# Antibody Fv variants against a bacterial RiboL-PSP-HEPN domain-containing protein

Target sequence: MDLNEKSETFKDGLRELEAMVGKTELAVIGGAETTPLITNNVNFYTKSFLISACAHLEMCIKEIVFEIAKDIDARLSSAAIPSSVIEWRLGQKKKSDSSLISKKLLSINMTKKEVDDLVSGNVYRTKEALALVGIELAAEKVQWELWKDSIQAIVTRRNNIVHHNDDASDLSLGDIRSYIKSIINYIDFVINACHFQHDIGLPTSNVPVA

Starting Fv, with heavy chain (HC) and light chain (LC) each numbered sequentially: VH: DVQLQESGPSLVKPSQTLSLTCSVTGDSEYRSSTSWIRKFPGNRLEYMGYVRRFGRRHYNPSLKSRISITRDTSKNQYYLDLNSVTTEDTATYYCANFQFDYWGQGTLVTVSA VL: DIVLTQSPATLSVTPGNSVSLSCRASQSVGQYLHWYQQKSHESPRLLIKYEDNLDSGIPSRFRGRGRGTRFRLSINSVETEDFGMYFCQQMYGRNITFGGGTKLEIK

Co-folded model of the target and the binder:
């Protein structure tokens, strides 16, 4: 599975959303008489667009974490590592079900539900979830510092709108377009970090003798 | 800061294996990732492959059947092996860190009978 | 693979004049487009990373900009030390690729 292919669906959705925001903006500016539903309800559309943008972000991050976990499981299956050896090395001496443990190979078996519980749009939750699967976002120092505060602010604003009755009267449709572009760039950053810190997919076996 | 230096033979015969070493100083071995790049006569650059600090590798698909990049973390050394070379593999070979902001001096390797 | 096409192949300029070098990607590379300079007898030198960020110690006469698949490197008031090869590079795709280069030479 190629992370670029998986993520492109979500980025295309964000691009479509940005285009829709742009059309809504034009309707407000150019045609109040012909578009009173939009013109009279700009704040509702602005909030709705922000919520949708953050939902695309969250879904994309969940899919990325899940795909990396699946790739790790495929590699572990290939190596056939007994779970008991790893449990011994890590100091886990609980023998509550040793017959099942001795039969099991090491695996993650991360479910979509478990990913849903780990991941939100919160950039620090994303950082922690990716660290669990071996990706250190902060190691990409320039890009991490570029995006962490701006994306976190966007997600926090969405949370305030949804959970704390924030009326978002200071946000414009232009702001939302800018936020969507930032989210796309942030997704590109996350994908890029994963590509260079984790080799998704096993290569065809042409292993040279060392 | 990081310093990289390539070493190995300057002349290799066709059908043999080209083997080069990249020695890295001034950086933590656990954070280093090393890439190999070559420059052909005519000034074309080609990414060859990389190895990450935990041993994960990627190779340029055009070289995948002939290339091996390995490492010795205890020596801070990275190795390039290119099998079955031809005269078209004549190039200056560079190692660089993963971010390509530190490059070795390069070593010219000529493949000739 | 993501193909980077640089143009022109050679650019002749009188010192003091300004130039612009072009790099076109076969697909969007986001911000992951970098520029390198290579002078005779030297290793490549990183000039600009992430399309428009000058690397430390690079003169401000160098400027990068880009949109989508189209990127440019500008050099304002070319100095004699600027002559050499210029390469763009993408690190968006897993297979890192370089452009074919532009030779900047004295007119």
């Amino acid at each position: 599975m190629d992370l670029n292919e998986k993520s492109e669906t979500f980025k295309d959705g964000l691009r479509e959303l940005e285009a829709m925001v742009g059309k809504t903006e034009l309707a407000v500016i150019g045609g109040a008489e012909t578009t009173p539903l939009i013109t009279n309800n700009v704040n509702f559309y602005t909030k709705s667009f922000l919520i949708s943008a953050c939902a695309h972000l969250e879904m994309c991050i969940k899919e990325i974490v899940f795909e990396i976990a699946k790739d790790i499981d495929a590699r572990l299956s290939s190596a056939a590592i007994p779970s008991s050896v790893i449990e011994w090395r890590l100091g886990q001496k609980k023998k509550s079900d040793s017959s099942l443990i001795s039969k099991k190979l090491l695996s993650i078996n991360m479910t979509k539900k478990e990913v849903d519980d780990l991941v939100s749009g919160n950039v620090y939750r994303t950082k922690e979830a990716l660290a669990l699967v071996g990706i250190e976002l902060a190691a990409e120092k320039v890009q991490w510092e570029l995006w962490k505060d701006s994306i976190q602010a966007i997600v926090t604003r969405r949370n305030n709108i949804v959970h704390h009755n924030d009326d978002a009267s200071d946000l414009s449709l232009g702001d939302i377009r800018s936020y969507i572009k930032s989210i796309i760039n942030y997704i590109d950053f996350v994908i890029n970090a994963c590509h260079f810190q984790h080799d998704i997919g096993l290569p065809t076996s042409n292993v040279p003798v060392a | 800061d990081v310093q990289l230096q390539e070493s190995g033979p300057s002349l290799v015969k066709p059908s043999q294996t080209l083997s080069l070493t990249c020695s890295v100083t001034g950086d933590s071995e656990y954070r280093s990732s090393t890439s190999w790049i070559r420059k052909f006569p005519g000034n074309r650059l080609e990414y060859m492959g990389y190895v990450r600090r935990f041993g994960r590798r990627h190779y340029n698909p055009s070289l995948k059947s002939r290339i091996s990049i390995t490492r010795d973390t205890s020596k801070n050394q990275y190795y390039l092996d290119l099998n079955s070379v031809t005269t078209e593999d004549t190039a200056t070979y560079y190692c660089a860190n993963f971010q390509f902001d530190y490059w070795g001096q390069g070593t010219l390797v000529t493949v000739s009978a | 693979d993501i193909v980077l096409t640089q143009s022109p192949a050679t650019l002749s300029v009188t010192p003091g004049n300004s130039v612009s070098l072009s790099c076109r990607a076969s697909q969007s590379v986001g911000q992951y487009l970098h520029w390198y300079q290579q002078k005779s007898h030297e290793s490549p030198r990183l000039l600009i990373k992430y399309e428009d960020n000058l690397d430390s110690g690079i003169p401000s006469r160098f400027r990068g900009r880009g949109r989508g698949t189209r990127f440019r490197l500008s050099i304002n008031s070319v100095e004699t030390e600027d002559f050499g090869m210029y390469f763009c590079q993408q690190m968006y795709g897993r297979n890192i690729t370089f452009g074919g280069g532009t030779k900047l030479e004295i007119k």

All structures and binding outcomes here are predictions, with no experimental measurements behind them.

## LC Y32F + LC N53Y

Relative to the starting design, these changes made the predicted interaction much stronger. In CDR-L1, LC Phe32 gave up the tyrosine's hydrogen bonds to target Gln143 and the Phe189 backbone but still lay against Asp188 and Asn192. In CDR-L2, LC Tyr53 reached target Val142, where asparagine had made no steady contact. The pose shifted, and HC Arg52 replaced LC Arg94 in a salt bridge with target Asp199. Added nonpolar contact and the new pose may both have helped. Both changes were kept.

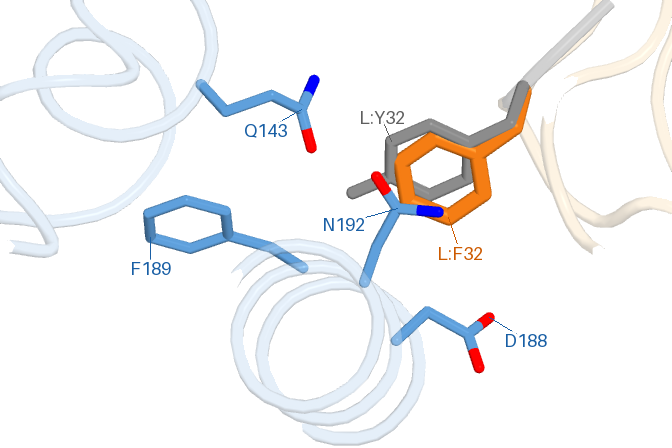
LC Y32F near target Gln143, Asp188, Phe189 and Asn192, with the old side chain gray, the new one orange and target residues blue. Each close-up shows one of several predicted models, with close polar atoms joined by dashes; some don't hold up in repeat predictions, and the text doesn't count them.

## HC R52D + LC Y92M

This variant was expected to bind far less tightly than the best design so far. HC Arg52, in CDR-H2, had bonded to the backbone of target Phe196 and Gln197 and paired with Asp199, which an aspartate might repel. LC Tyr92 had only grazed the target. No reliable complex emerged.

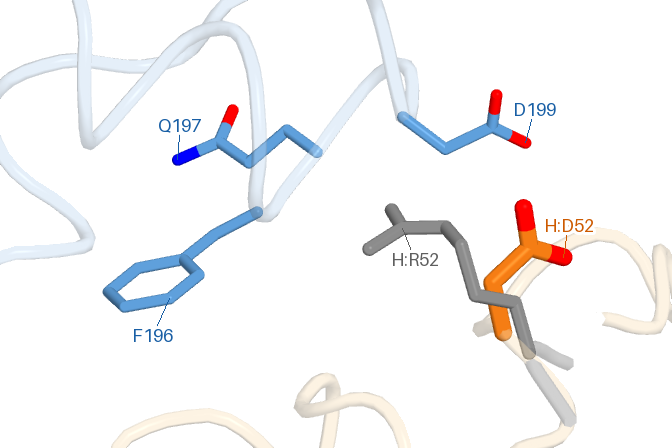
HC R52D beside target Phe196, Gln197 and Asp199.

## LC F32L + LC R94L

Following these changes, predicted binding was much weaker, and the pose was uncertain. LC Arg94, in CDR-L3, had donated hydrogen bonds to the backbone of target His195 and Ile200, which a leucine side chain cannot do. LC position 32 also lost its flat ring against target Asp188 and Asn192.

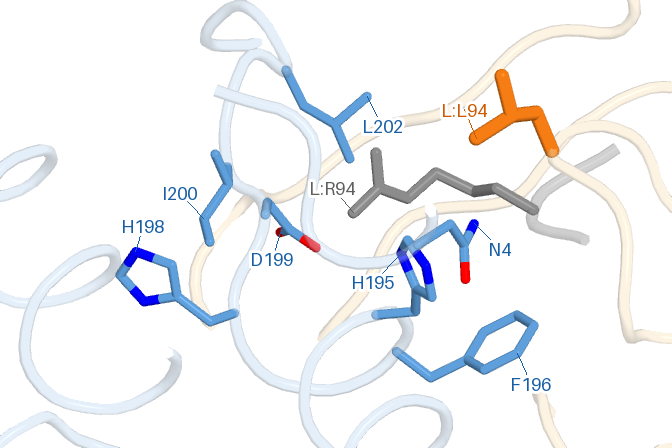
LC R94L, laid onto the earlier pose, near target His195, Ile200 and Leu202.

## HC R31T + HC R52Q

This variant's predicted affinity came out far behind the best design so far. In CDR-H1, HC Thr31 lost the arginine's contact with target Glu136. HC Gln52 only brushed target Phe196 and Gln197, with no salt bridge to Asp199. The pose moved, costing HC Arg56 and Arg57 their backbone bonds to target Leu202 and Thr204. Shorter, neutral side chains may have left this acidic surface poorly engaged.

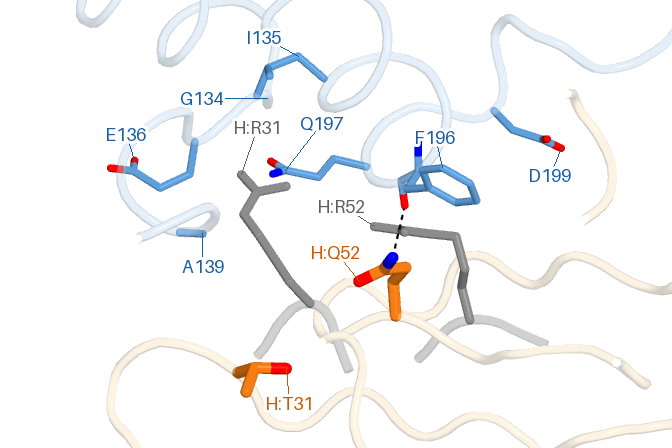
HC R52Q and HC R31T near target Glu136, Phe196, Gln197 and Asp199.

## HC Y50P + LC F32Y

For this binder, the pair severely hindered predicted binding and left no dependable pose. HC Tyr50 had rested on target Leu202, and proline could both remove that contact and distort the start of CDR-H2. LC Tyr32 had been accommodated in the starting design, making proline the likelier cause.

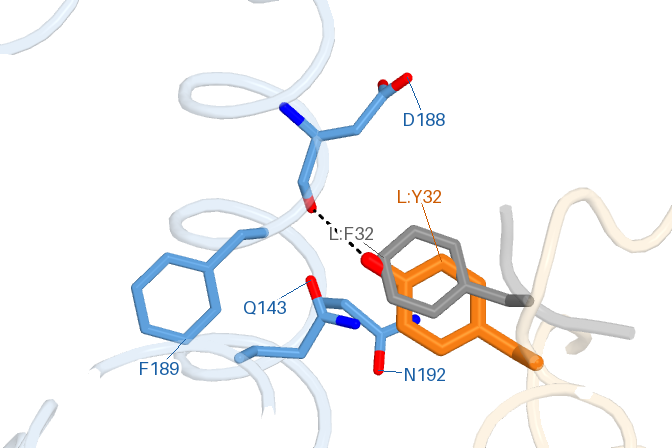
LC F32Y near target Gln143, Asp188, Phe189 and Asn192.

## LC Q31R + LC R94Y

The model suggested that these changes left affinity far lower than before. LC Gln31 had hydrogen-bonded to target Gln143 and the Asn185 backbone, while LC Arg94 had held the backbone of target His195 and Ile200. Tyrosine probably could not reproduce arginine's bonding there, but the placement was too uncertain to show it.

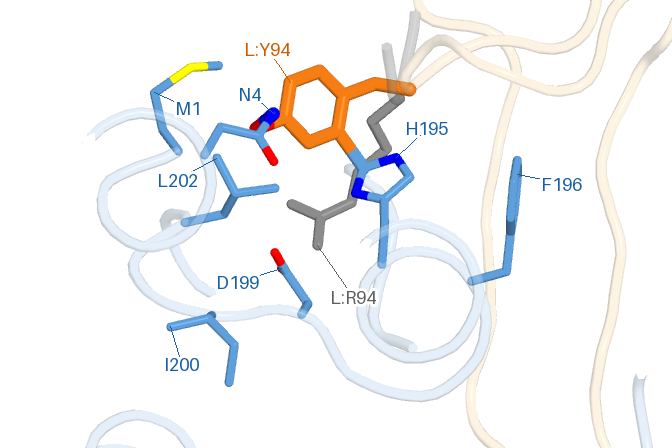
LC R94Y near target His195, Ile200 and Leu202.

## HC R52Y + LC F32S

Relative to the best design so far, this pair made the predicted interaction much weaker, with no convincing pose. HC position 52 lost the charge that had paired with target Asp199, and LC Ser32 was probably too small to cover target Asp188 and Asn192. This variant could not separate the two effects.

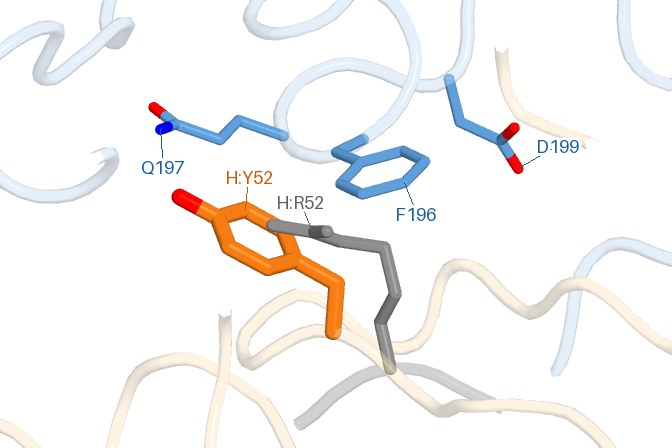
HC R52Y beside target Phe196, Gln197 and Asp199.

## HC F98L + LC F32L

This variant was expected to bind much less tightly than the best design so far. HC Phe98, in CDR-H3, had sat against target Phe196, and LC Phe32 against target Asp188 and Asn192. Leucine preserved hydrophobicity but not the broad aromatic faces, which may be why the complex could not be placed reliably.

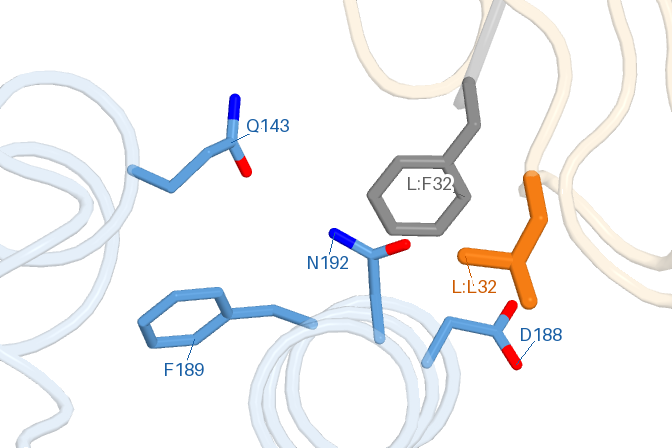
LC F32L near target Asp188, Phe189 and Asn192.

## LC F32L + LC I96W

Following these changes, computed binding weakened sharply and the pose was unresolved. LC Ile96, in CDR-L3, had lightly touched target Phe196, and tryptophan may have crowded that spot. LC F32L had now accompanied large losses with several different partners, which implicated it without isolating it.

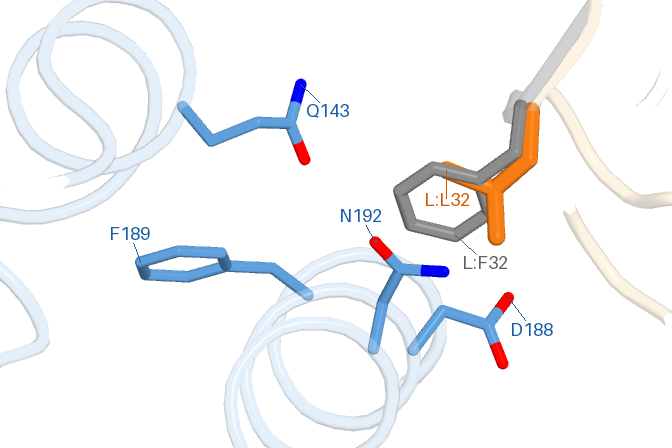
LC F32L, laid onto the earlier pose, near target Asp188 and Asn192.

## HC R57S + LC Y50N

The computed affinity of this variant fell well behind the best design so far. HC Arg57 had run along target Pro203, Thr204 and Ser205, whereas serine made no lasting contact. LC Asn50 gained a hydrogen bond to target Gln143 but lost the tyrosine's contact with Val142. The pose shifted, and the new bond apparently did not repay the lost surface.

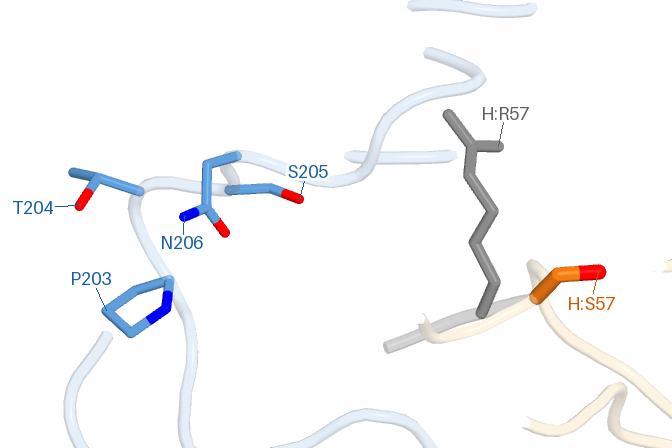
HC R57S near target Pro203, Thr204 and Ser205.

## HC R31W + HC Y50F

For this binder, the pair greatly hindered predicted binding. HC Trp31 put a bulky neutral ring where arginine had met target Glu136, while HC Phe50 lacked only the hydroxyl of the tyrosine that had touched target Leu202. Without a trustworthy pose, the contacts could not explain the loss.

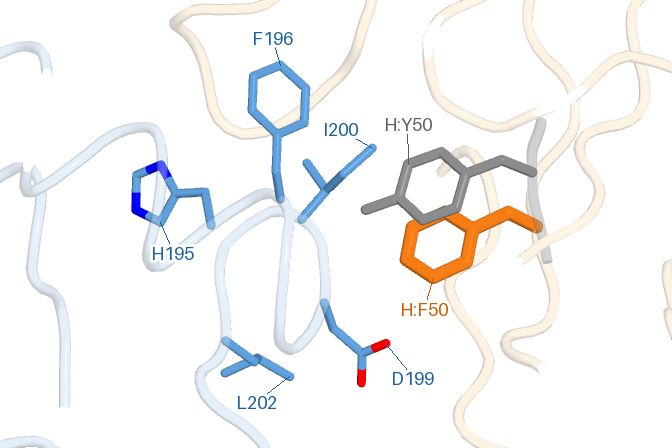
HC Y50F near target His195, Phe196 and Leu202.

## HC E29V + HC R56Y

The model suggested that these changes left affinity lower than before. Neither residue at HC position 29 made steady contact. HC Arg56 had touched target Asp199 and bonded to the Leu202 backbone, although it sat near the like-charged Arg75. HC Tyr56 lay on target His198 instead. In the shifted pose, LC Arg94 took the Asp199 salt bridge from HC Arg52, and HC Arg57 released target Thr204 and Ser205. A looser CDR-H2 grip may explain the decline.

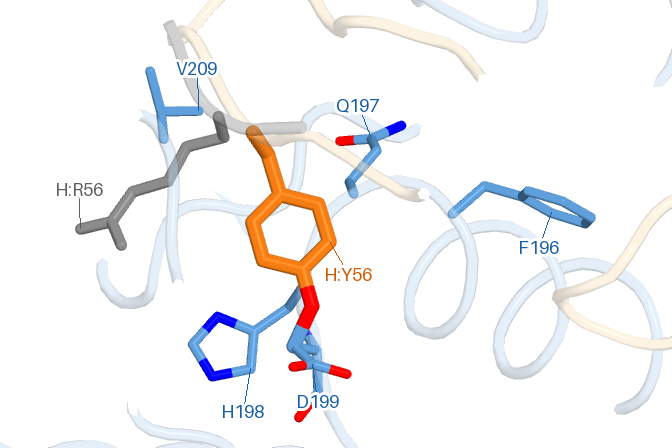
HC R56Y, with the old binder laid onto the new pose, near target Gln197, His198 and Asp199.

## HC R31E + HC F98R

Relative to the best design so far, these changes made the predicted interaction far weaker, with no credible pose. HC Glu31 brought negative charge to a position beside target Glu136, and HC Arg98 replaced the ring against target Phe196 with a charged group. Either mismatch could have been responsible.

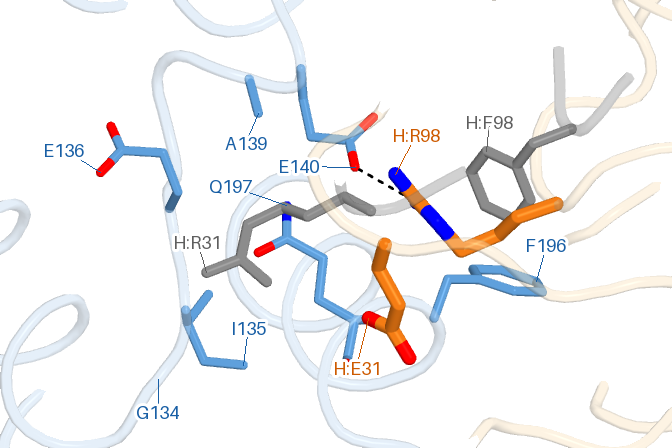
HC R31E and HC F98R near target Glu136, Glu140 and Phe196.

## LC Q31Y + LC G93L

This variant was expected to bind more tightly than the best design so far. LC Tyr31 preserved the hydrogen bond to target Gln143, added one to Trp147, and lay against Trp147 and Asn185. LC Leu93 reached target His195, where glycine had merely skimmed Phe196. As the pose shifted, LC Tyr92 engaged target Asp188 and Asn192, and HC Arg52 lost its salt bridge. The larger side chains seemed to cover the target's helical surface better. Both changes were carried forward.

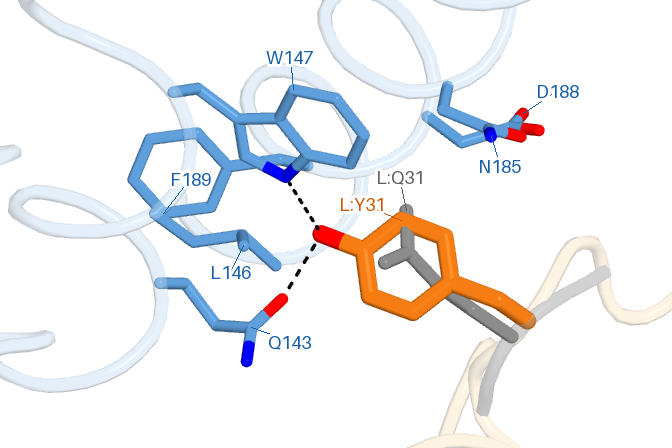
LC Q31Y near target Gln143, Trp147 and Asn185.

## HC R52Y + LC G30S

Following these changes, the binder was predicted to hold the target more tightly. HC Tyr52 traded a hydrogen bond to the target Phe196 backbone for contact with Gln197. LC Ser30 hydrogen-bonded to target Asp188, which glycine had hardly reached, and LC Tyr92 let go of it. HC R52Y had earlier accompanied a large loss, so the difference probably lay in retaining LC Phe32, or in the salt bridge already being gone. Both changes were kept.

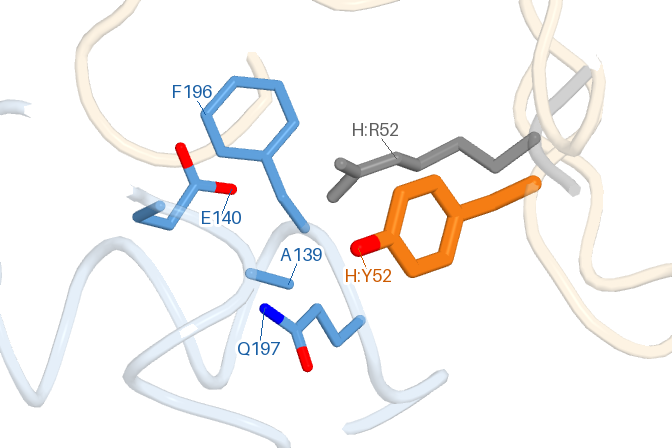
HC R52Y near target Glu140, Phe196 and Gln197.

## HC F54N + HC D101E

This variant's predicted affinity came out ahead of the best design so far. HC Phe54 had made no steady contact, whereas Asn54 bonded to the target Gln197 backbone, a role HC Arg56 gave up. HC Glu101, lengthened from a noncontacting aspartate, just reached target Val142, and nearby HC Gln99 gained a hydrogen bond to target Glu140. Better-placed polar groups plausibly helped, and both changes were retained.

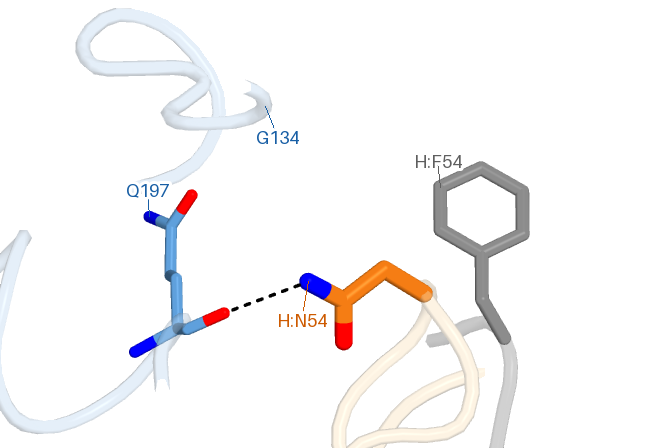
HC F54N near target Gly134 and Gln197.

## HC F98H + LC S30T

For this binder, the pair strongly hindered predicted binding. HC His98 still met target Phe196, but with a smaller, more polar ring. LC Thr30 lost serine's hydrogen bond to target Asp188, perhaps because its methyl group disturbed the geometry. HC Arg53 also lost its salt bridge to target Glu136. Neither change was kept.

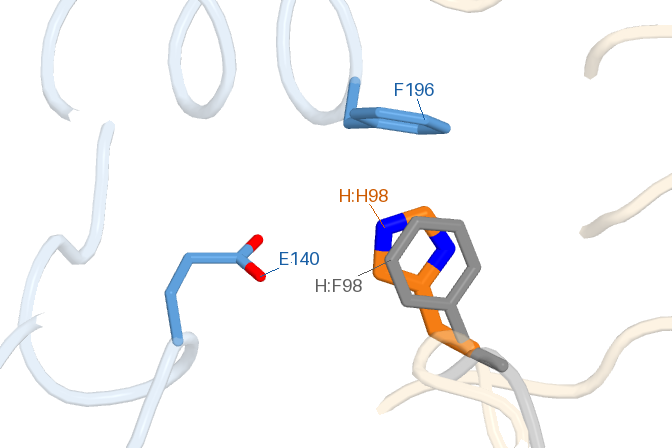
HC F98H near target Glu140 and Phe196.

## The final design and what the target favors

The best design was the HC F54N + HC D101E variant, which also carried HC R52Y and LC G30S + Q31Y + Y32F + N53Y + G93L. It was predicted to bind far better than the start, with a confidently modelled interface.

Final sequence: VH: DVQLQESGPSLVKPSQTLSLTCSVTGDSEYRSSTSWIRKFPGNRLEYMGYVYRNGRRHYNPSLKSRISITRDTSKNQYYLDLNSVTTEDTATYYCANFQFEYWGQGTLVTVSA VL: DIVLTQSPATLSVTPGNSVSLSCRASQSVSYFLHWYQQKSHESPRLLIKYEDYLDSGIPSRFRGRGRGTRFRLSINSVETEDFGMYFCQQMYLRNITFGGGTKLEIK

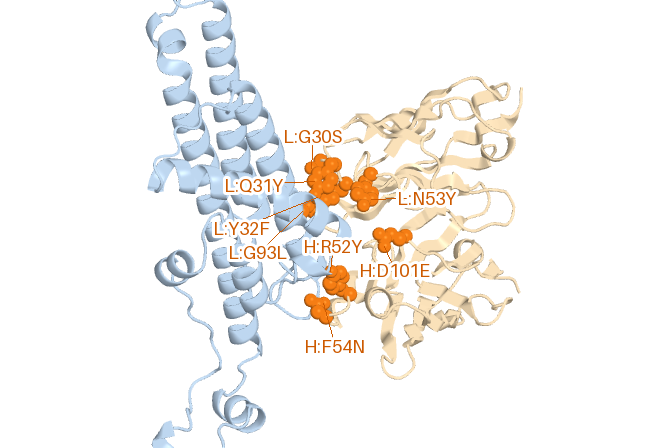
The final complex, with the target pale blue, the binder pale orange and side chains that differ from the start as orange spheres.

The predictions favored surrounding target Phe196 with aromatic and hydrophobic side chains: HC Tyr50 and Phe98, and LC Met91 and Ile96. Along the target's helices, they favored rings at LC positions 31, 32 and 50, facing Trp147, Asn192 and Val142 respectively, a leucine at LC 93 against Ile191 and His195, and a small hydroxyl at LC 30 for Asp188.

Around this core, the modelled interface used hydrogen-bonding side chains: LC Arg94 for the backbone of target His195, His198 and Ile200, and HC Tyr52 and Asn54 for Gln197. Target Glu136, Asp188 and Asp199 paired with HC Arg53, LC Arg67 and HC Arg56 respectively.

Because changes always came in pairs, individual effects remained inferences. The predictions nevertheless argued against nonaromatic residues at LC 32, against replacing HC Tyr50, HC Phe98 or LC Arg94, and against placing acidic side chains near target Glu136 or Asp199.